Scientist: The binder covers a surface made largely of strands, rich in lysine and arginine, on Helicobacter pylori small ribosomal subunit protein uS9.

The target is: MRKIYATGKRKTAIAKVWLTPGKGGLSINEQSLNQWLGGHEAIKMKVMQPLLLTKQEQSVDIKAVVFGGGYSAQAEALRHGISKALNAYDIAFRAILKPKGLLTRDSRVVERKKYGKRKARRSPQFSKR

The starting minibinder is: EPSVPELLELFIRRGREQGYSPEEIPFLVRIFLRRVAKGKEIDVEWIELQVLPPDEGKVYVFEENQ

A model of the two together, with the target as the first chain:
Amino acid sequence: MRKIYATGKRKTAIAKVWLTPGKGGLSINEQSLNQWLGGHEAIKMKVMQPLLLTKQEQSVDIKAVVFGGGYSAQAEALRHGISKALNAYDIAFRAILKPKGLLTRDSRVVERKKYGKRKARRSPQFSKR
Amino acid sequence: EPSVPELLELFIRRGREQGYSPEEIPFLVRIFLRRVAKGKEIDVEWIELQVLPPDEGKVYVFEENQ
């Protein structure tokens, strides 16, 4: 299973986005999009825009956590994070997303086969913060 | 079998190590508590996915053989 993690930011808002192949699941802070936004259509379309442009709204599952800022800034952070994840998912989407200003500067792709081995810090826990 | 409090302590520690600020840690705690409230399993793999750095300059791709 392929999983992509990307981050989007707007002002103090931070969106952490996980994207996997799927059937169009969308969860924000463990809530549906409508539950998270209270039904505001303009804000909803900001979040959905990259998915609609790439026609992936029923082809990927997205789980996101967003915090900081207000709901408008959070929606913009989500839009950015989703766009980056889609770009990493299929490079062909870059030609659709970049002209719309949904991809900013280059993001470095970090590949990990498995996030399983724990990296222990070398310093003792009591003498450092 | 670590307890829920032990897993929360690990979660917070890993978040701090990944660069989350003291102001951001409470949001991570809410994620953890929501998962507990939904009765879903908490394991180390789930924790490591949740505390991935909030670094806009990087996109992480995980590929697992399925």
């Amino acid at each position: 299973m392929r999983k992509i993690y990307a981050t989007g930011k707007r002002k103090t808002a931070i969106a952490k986005v996980w994207l996997t192949p799927g059937k169009g699941g969308l969860s924000i802070n463990e809530q549906s999009l409508n539950q998270w936004l209270g039904g505001h259509e303009a804000i909803k379309m900001k979040v959905m825009q990259p998915l609609l442009l790439t026609k992936q709204e029923q082809s990927v599952d997205i789980k996101a956590v967003v915090f900081g800022g207000g709901y408008s800034a959070q929606a913009e952070a989500l839009r950015h994070g989703i766009s980056k994840a889609l770009n990493a998912y299929d490079i062909a989407f870059r030609a659709i997303l970049k002209p719309k200003g949904l991809l900013t500067r280059d993001s470095r792709v970090v590949e990990r086969k498995k996030y399983g081995k724990r990296k222990a810090r070398r310093s003792p826990q009591f003498s450092k913060r | 079998e670590p307890s829920v409090p032990e897993l929360l302590e690990l979660f917070i520690r890993r978040g701090r190590e990944q660069g989350y600020s003291p102001e951001e840690i409470p949001f991570l705690v809410r994620i953890f508590l929501r998962r507990v409230a939904k009765g879903k399993e908490i394991d180390v793999e789930w924790i490591e996915l949740q505390v991935l750095p909030p670094d806009e300059g990087k996109v992480y791709v995980f590929e697992e053989n399925q």

Colleague: All structures and binding outcomes here are computed, without experimental support.

Scientist: Does swapping the binder's glutamine 50 to leucine, leucine 52 to arginine, lysine 58 to glutamate and glutamate 63 to aspartate reduce affinity?

Colleague: Yes, predicted affinity drops sharply, and no reliable pose emerges. Leu52 originally rests against target Tyr5, which may suit arginine poorly, but no swap is isolated.

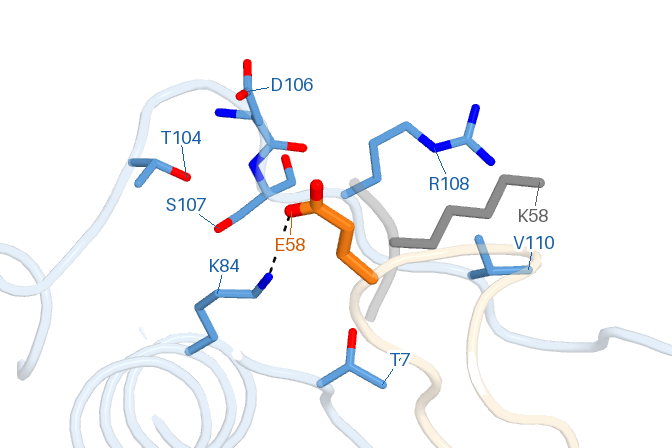
Lysine 58 to glutamate near target Arg108 and Val110, with the old side chain gray, the new orange and target residues blue. Here and below, any dashes link polar atoms that lie close in one sampled model; the text counts only contacts that most of the models share.

Scientist: What are glutamate 9 to alanine, glutamine 18 to arginine, phenylalanine 62 to isoleucine and glutamate 63 to aspartate likely to do?

Colleague: Greatly diminish predicted binding. Of these, only Phe62 starts with substantial contacts, against target Lys3, Arg112 and Tyr115. Without a credible new pose, the cause is unclear.

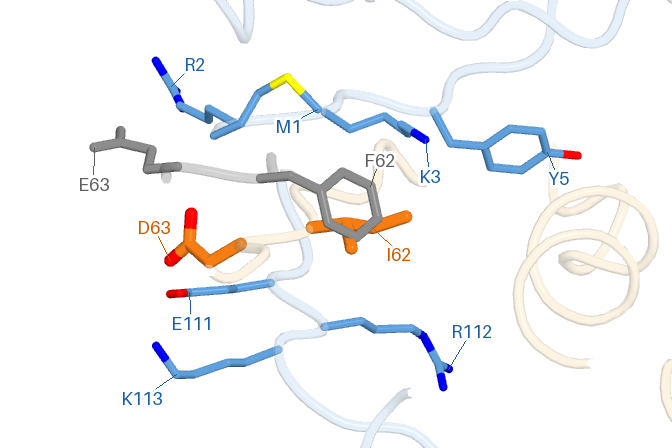
Phenylalanine 62 to isoleucine and glutamate 63 to aspartate, near target Lys3 and Arg112.

Scientist: How does lysine 40 to glutamate with proline 53 to isoleucine compare with the current lead, still our starting design?

Colleague: It falls far short in the predictions, with no dependable placement. Pro53's backbone hydrogen-bonds to target Tyr5, and its ring may brace that loop. Lys40 has no stable contact to lose.

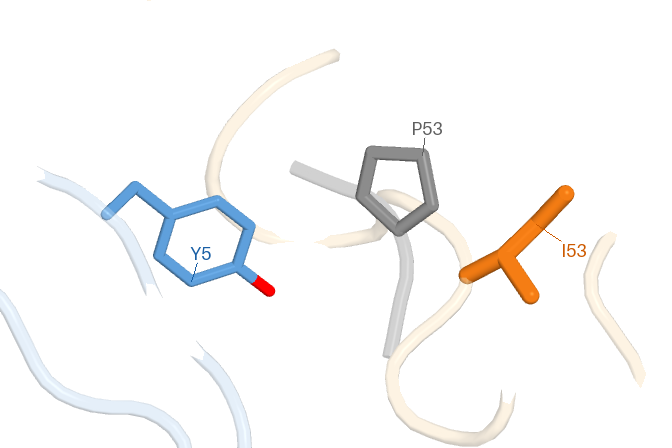
Proline 53 to isoleucine, beside target Tyr5.

Scientist: Do glycine 57 to tyrosine and valine 59 to aspartate reduce affinity?

Colleague: Yes, modelled affinity plunges and the pose becomes uncertain. Both original residues pair backbones with target Arg108, and Val59 sits against target Ala6. Burying a charge there is probably costly.

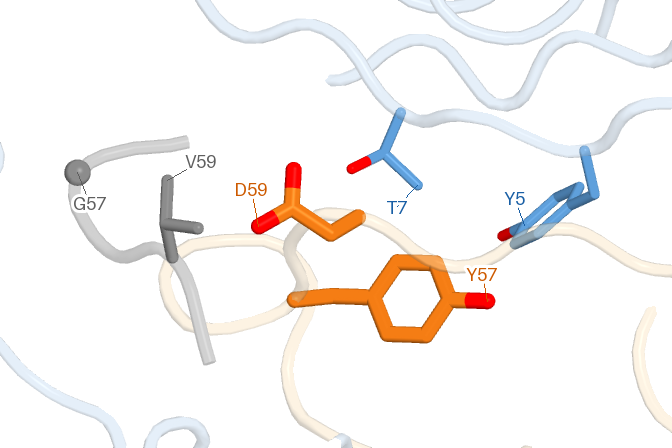
Glycine 57 to tyrosine and valine 59 to aspartate near target Tyr5 and Thr7, with the old binder overlaid on the new pose.

Scientist: What should glutamine 50 to methionine, proline 54 to leucine and valine 61 to isoleucine do?

Colleague: Enhance predicted binding, so all three carry forward. Met50 gains contact with target Trp18, and Leu54 with target Ile14, Lys16 and Phe67, while Ile61 keeps valine's partners. Covering more nonpolar surface plausibly helps.

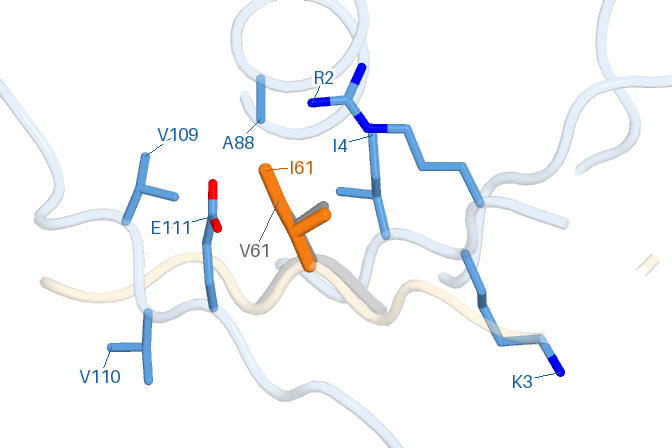
Valine 61 to isoleucine, near target Arg2 and Val109.

Scientist: How does a round of arginine 34 to glutamine, leucine 49 to isoleucine, aspartate 55 to valine and glutamate 64 to valine compare?

Colleague: It is predicted to trail badly. In the current lead, these residues meet target Glu30, Tyr115, Thr7 and Met1, respectively. No trustworthy pose shows which contacts survive.

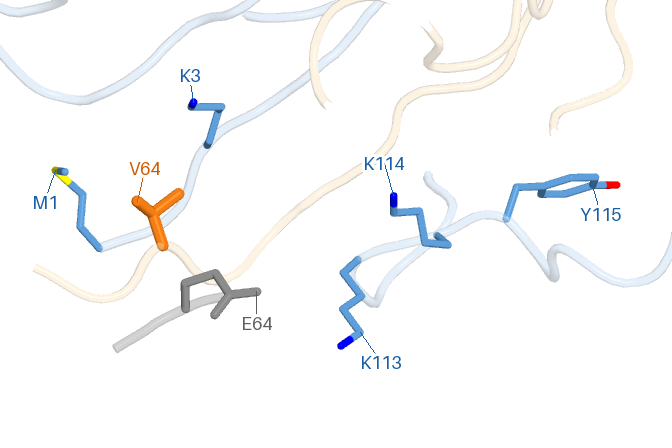
Glutamate 64 to valine, near target Met1 and Lys114.

Scientist: Do glycine 57 to serine and glutamate 64 to serine weaken binding?

Colleague: No, computed affinity rises, and both join the current lead. Their backbone bonds to target Arg108 and Met1 persist, while position 64 leaves target Lys114. These contacts don't explain the gain.

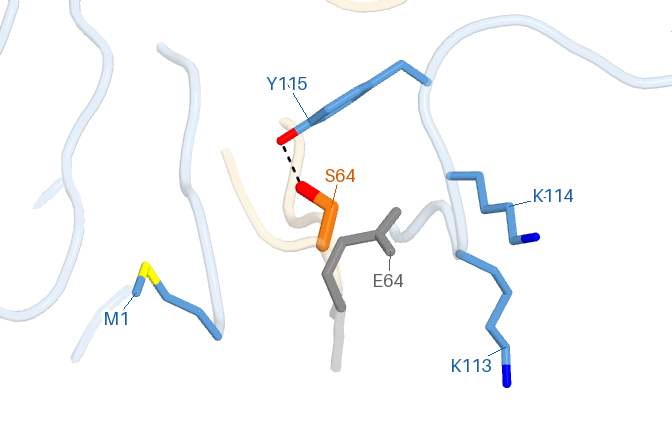
Glutamate 64 to serine, near target Met1 and Lys114.

Scientist: What's likely from phenylalanine 27 to histidine, leucine 54 to proline, serine 57 to glycine and serine 64 to glutamate?

Colleague: Weaker predicted binding. His27 still meets target Phe67, but Pro54 gives up leucine's packing against target Ile14, Lys16 and Phe67. That may contribute, as may undoing both serines.

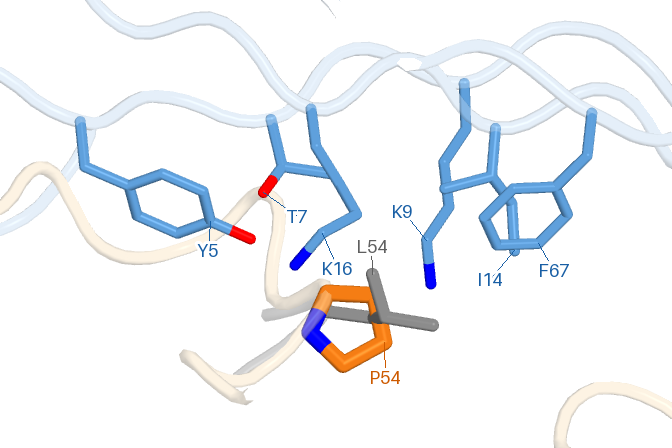
Leucine 54 to proline, near target Ile14, Lys16 and Phe67.

Scientist: How do proline 2 to phenylalanine, aspartate 55 to methionine, tyrosine 60 to methionine and phenylalanine 62 to valine compare?

Colleague: They fall short in modelled affinity, and the pose shifts. Met55 gains target Tyr5, but Met60 loses target Val110 and Arg112, and Val62 retains only backbone pairing with target Lys3. Removing both rings together may loosen the binder's strand.

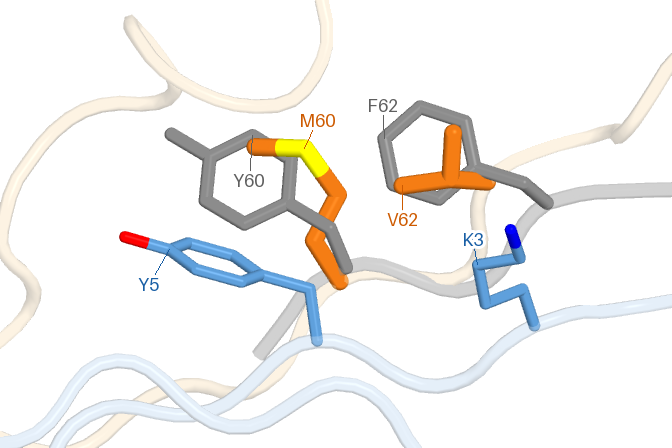
Tyrosine 60 to methionine and phenylalanine 62 to valine near target Lys3 and Tyr5, with the old binder overlaid on the new pose.

Scientist: Do leucine 28 to methionine, lysine 40 to arginine, valine 51 to tryptophan and phenylalanine 62 to isoleucine reduce affinity?

Colleague: No, predicted affinity increases, making this the current lead. Met28 newly reaches target Lys16, which Trp51 only grazes, and Arg40 preserves a salt bridge to target Glu30. Ile62 sheds the ring's packing but keeps its backbone bond, so that ring appears dispensable here.

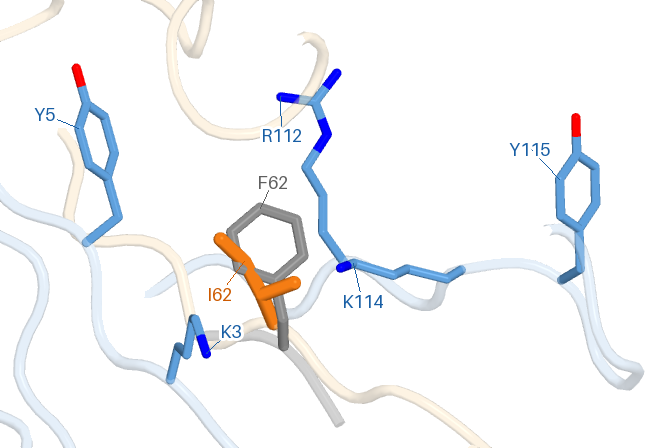
Phenylalanine 62 to isoleucine, near target Lys3, Arg112 and Tyr115.

Scientist: What are tyrosine 60 to histidine and asparagine 65 to aspartate likely to do?

Colleague: Little to predicted binding, so neither is kept. His60 stays against target Tyr5 and trades packing on target Val110 and Arg112 for a hydrogen bond to the latter. Asp65 exchanges target Tyr115 and Gly116 for a salt bridge with target Arg118. The trades may cancel.

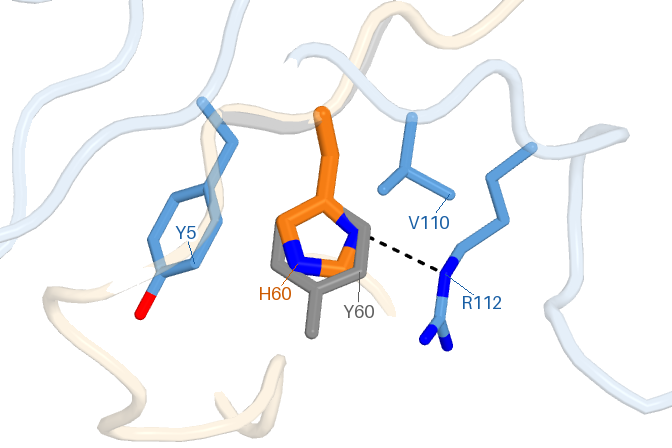
Tyrosine 60 to histidine, near target Tyr5, Val110 and Arg112.

Scientist: How does a round of proline 2 to histidine, leucine 49 to glutamate, tyrosine 60 to valine and glutamate 63 to glutamine compare?

Colleague: Its computed affinity is lower. Glu49 gains salt bridges to target Lys3 and Lys63, but Gln63 forfeits one to target Arg2, and Val60 loses target Val110. Those losses may outweigh the new pairs.

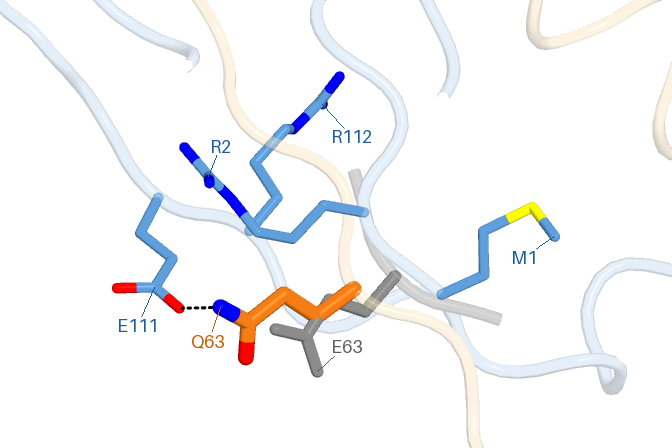
Glutamate 63 to glutamine, near target Arg2 and Glu111.

Scientist: Do arginine 35 to methionine, arginine 40 to glutamate, lysine 58 to glutamate and tyrosine 60 to histidine weaken binding?

Colleague: Yes, severely, the predictions say. Both arginines' salt bridges to target Glu30 vanish, and Glu40 puts a like charge beside it. That probably outweighs Glu58's new bridges to target Arg108 and Lys119, given that His60 seems tolerated elsewhere.

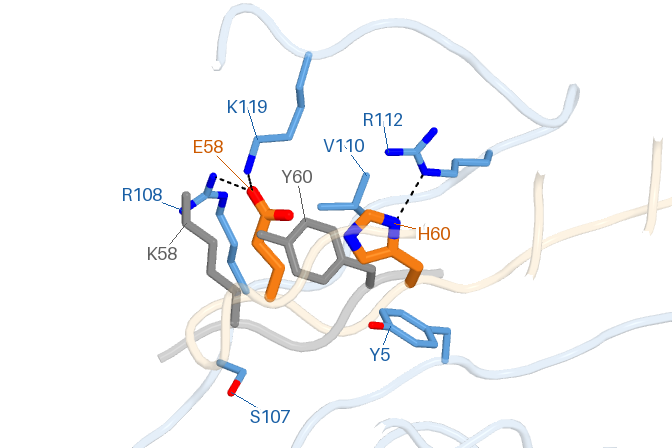
Lysine 58 to glutamate and tyrosine 60 to histidine, near target Arg108, Val110 and Arg112.

Scientist: What should proline 2 to tryptophan, arginine 34 to glycine and lysine 58 to tyrosine do?

Colleague: Diminish expected binding. Trp2 and Tyr58 add contacts with target Lys128 and Arg108, respectively, but Gly34 loses arginine's hold on target Asn29, Glu30 and Gln31. Glycine may also destabilize the binder's helix.

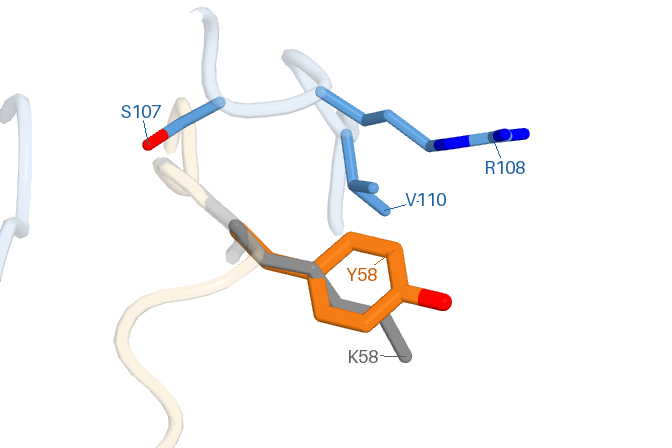
Lysine 58 to tyrosine, near target Arg108 and Val110.

Scientist: How do methionine 28 to valine, leucine 49 to glutamate, glutamate 56 to tyrosine and serine 57 to asparagine compare?

Colleague: They trail the current lead in predicted affinity. Tyr56 adds packing against target Gly8 and Lys84, Asn57 keeps its backbone bond, and Glu49 again forms salt bridges. However, Val28 loses target Lys16 and binder Arg40 loses target Glu30, which may matter more.

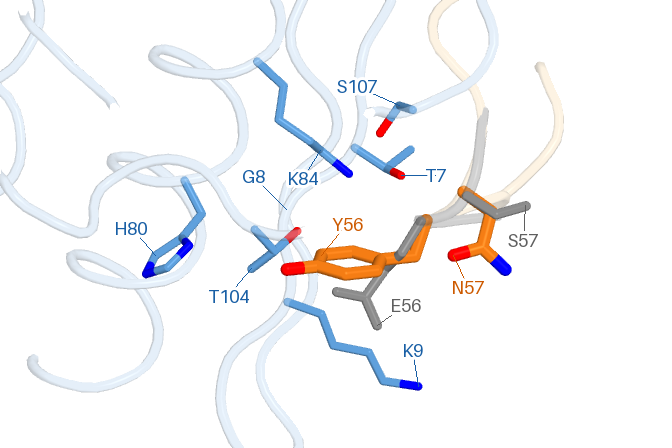
Glutamate 56 to tyrosine and serine 57 to asparagine, near target Gly8, Lys9 and Lys84.

Scientist: Do arginine 40 to lysine, tryptophan 51 to methionine, serine 57 to aspartate and serine 64 to glutamate reduce affinity?

Colleague: Yes, modelled affinity decreases. Lys40 keeps the salt bridge and Met51 loses only a glancing contact, but the backbone bonds from positions 57 and 64 to target Arg108 and Met1 disappear. Asp57 sits near target Asp106, suggesting repulsion.

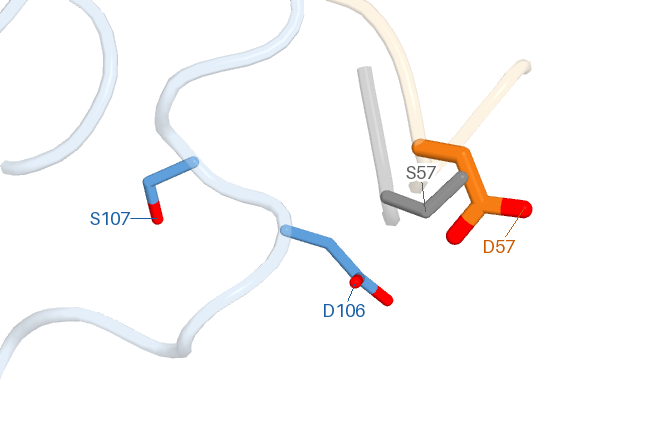
Serine 57 to aspartate, near target Asp106 and Ser107.

Scientist: Which design is best overall?

Colleague: The one carrying Met28, Arg40, Met50, Trp51, Leu54, Ser57, Ile61, Ile62 and Ser64. It has a confidently modelled interface and is predicted to far outperform the start.

Its sequence is: EPSVPELLELFIRRGREQGYSPEEIPFMVRIFLRRVAKGREIDVEWIELMWLPLDESKVYIIESNQ

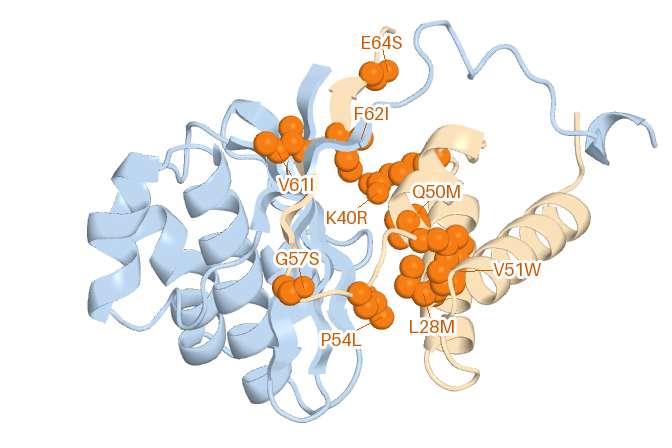
The final complex, with the target pale blue, the binder pale orange and side chains differing from the start as orange spheres.

Scientist: What does this target want from a binder?

Colleague: The predictions favor backbone pairing from binder positions 57 to 64 with two target strands, around Lys3 and Val110. That segment seems best served by serines at its ends, nonpolar side chains at 59 and 61, and a ring at 60 against target Tyr5.

They also favor nonpolar reach from binder positions 28, 50, 52 and 54 across target Tyr5, Ile14, Lys16 and Trp18, and positive side chains at 34, 35 and 40 around target Glu30. They disfavor acids at binder positions 40, 49, 57 and 59, despite the target's many positive charges, along with glycine at 34 and proline at 54. Because every round combines swaps, each preference remains an inference.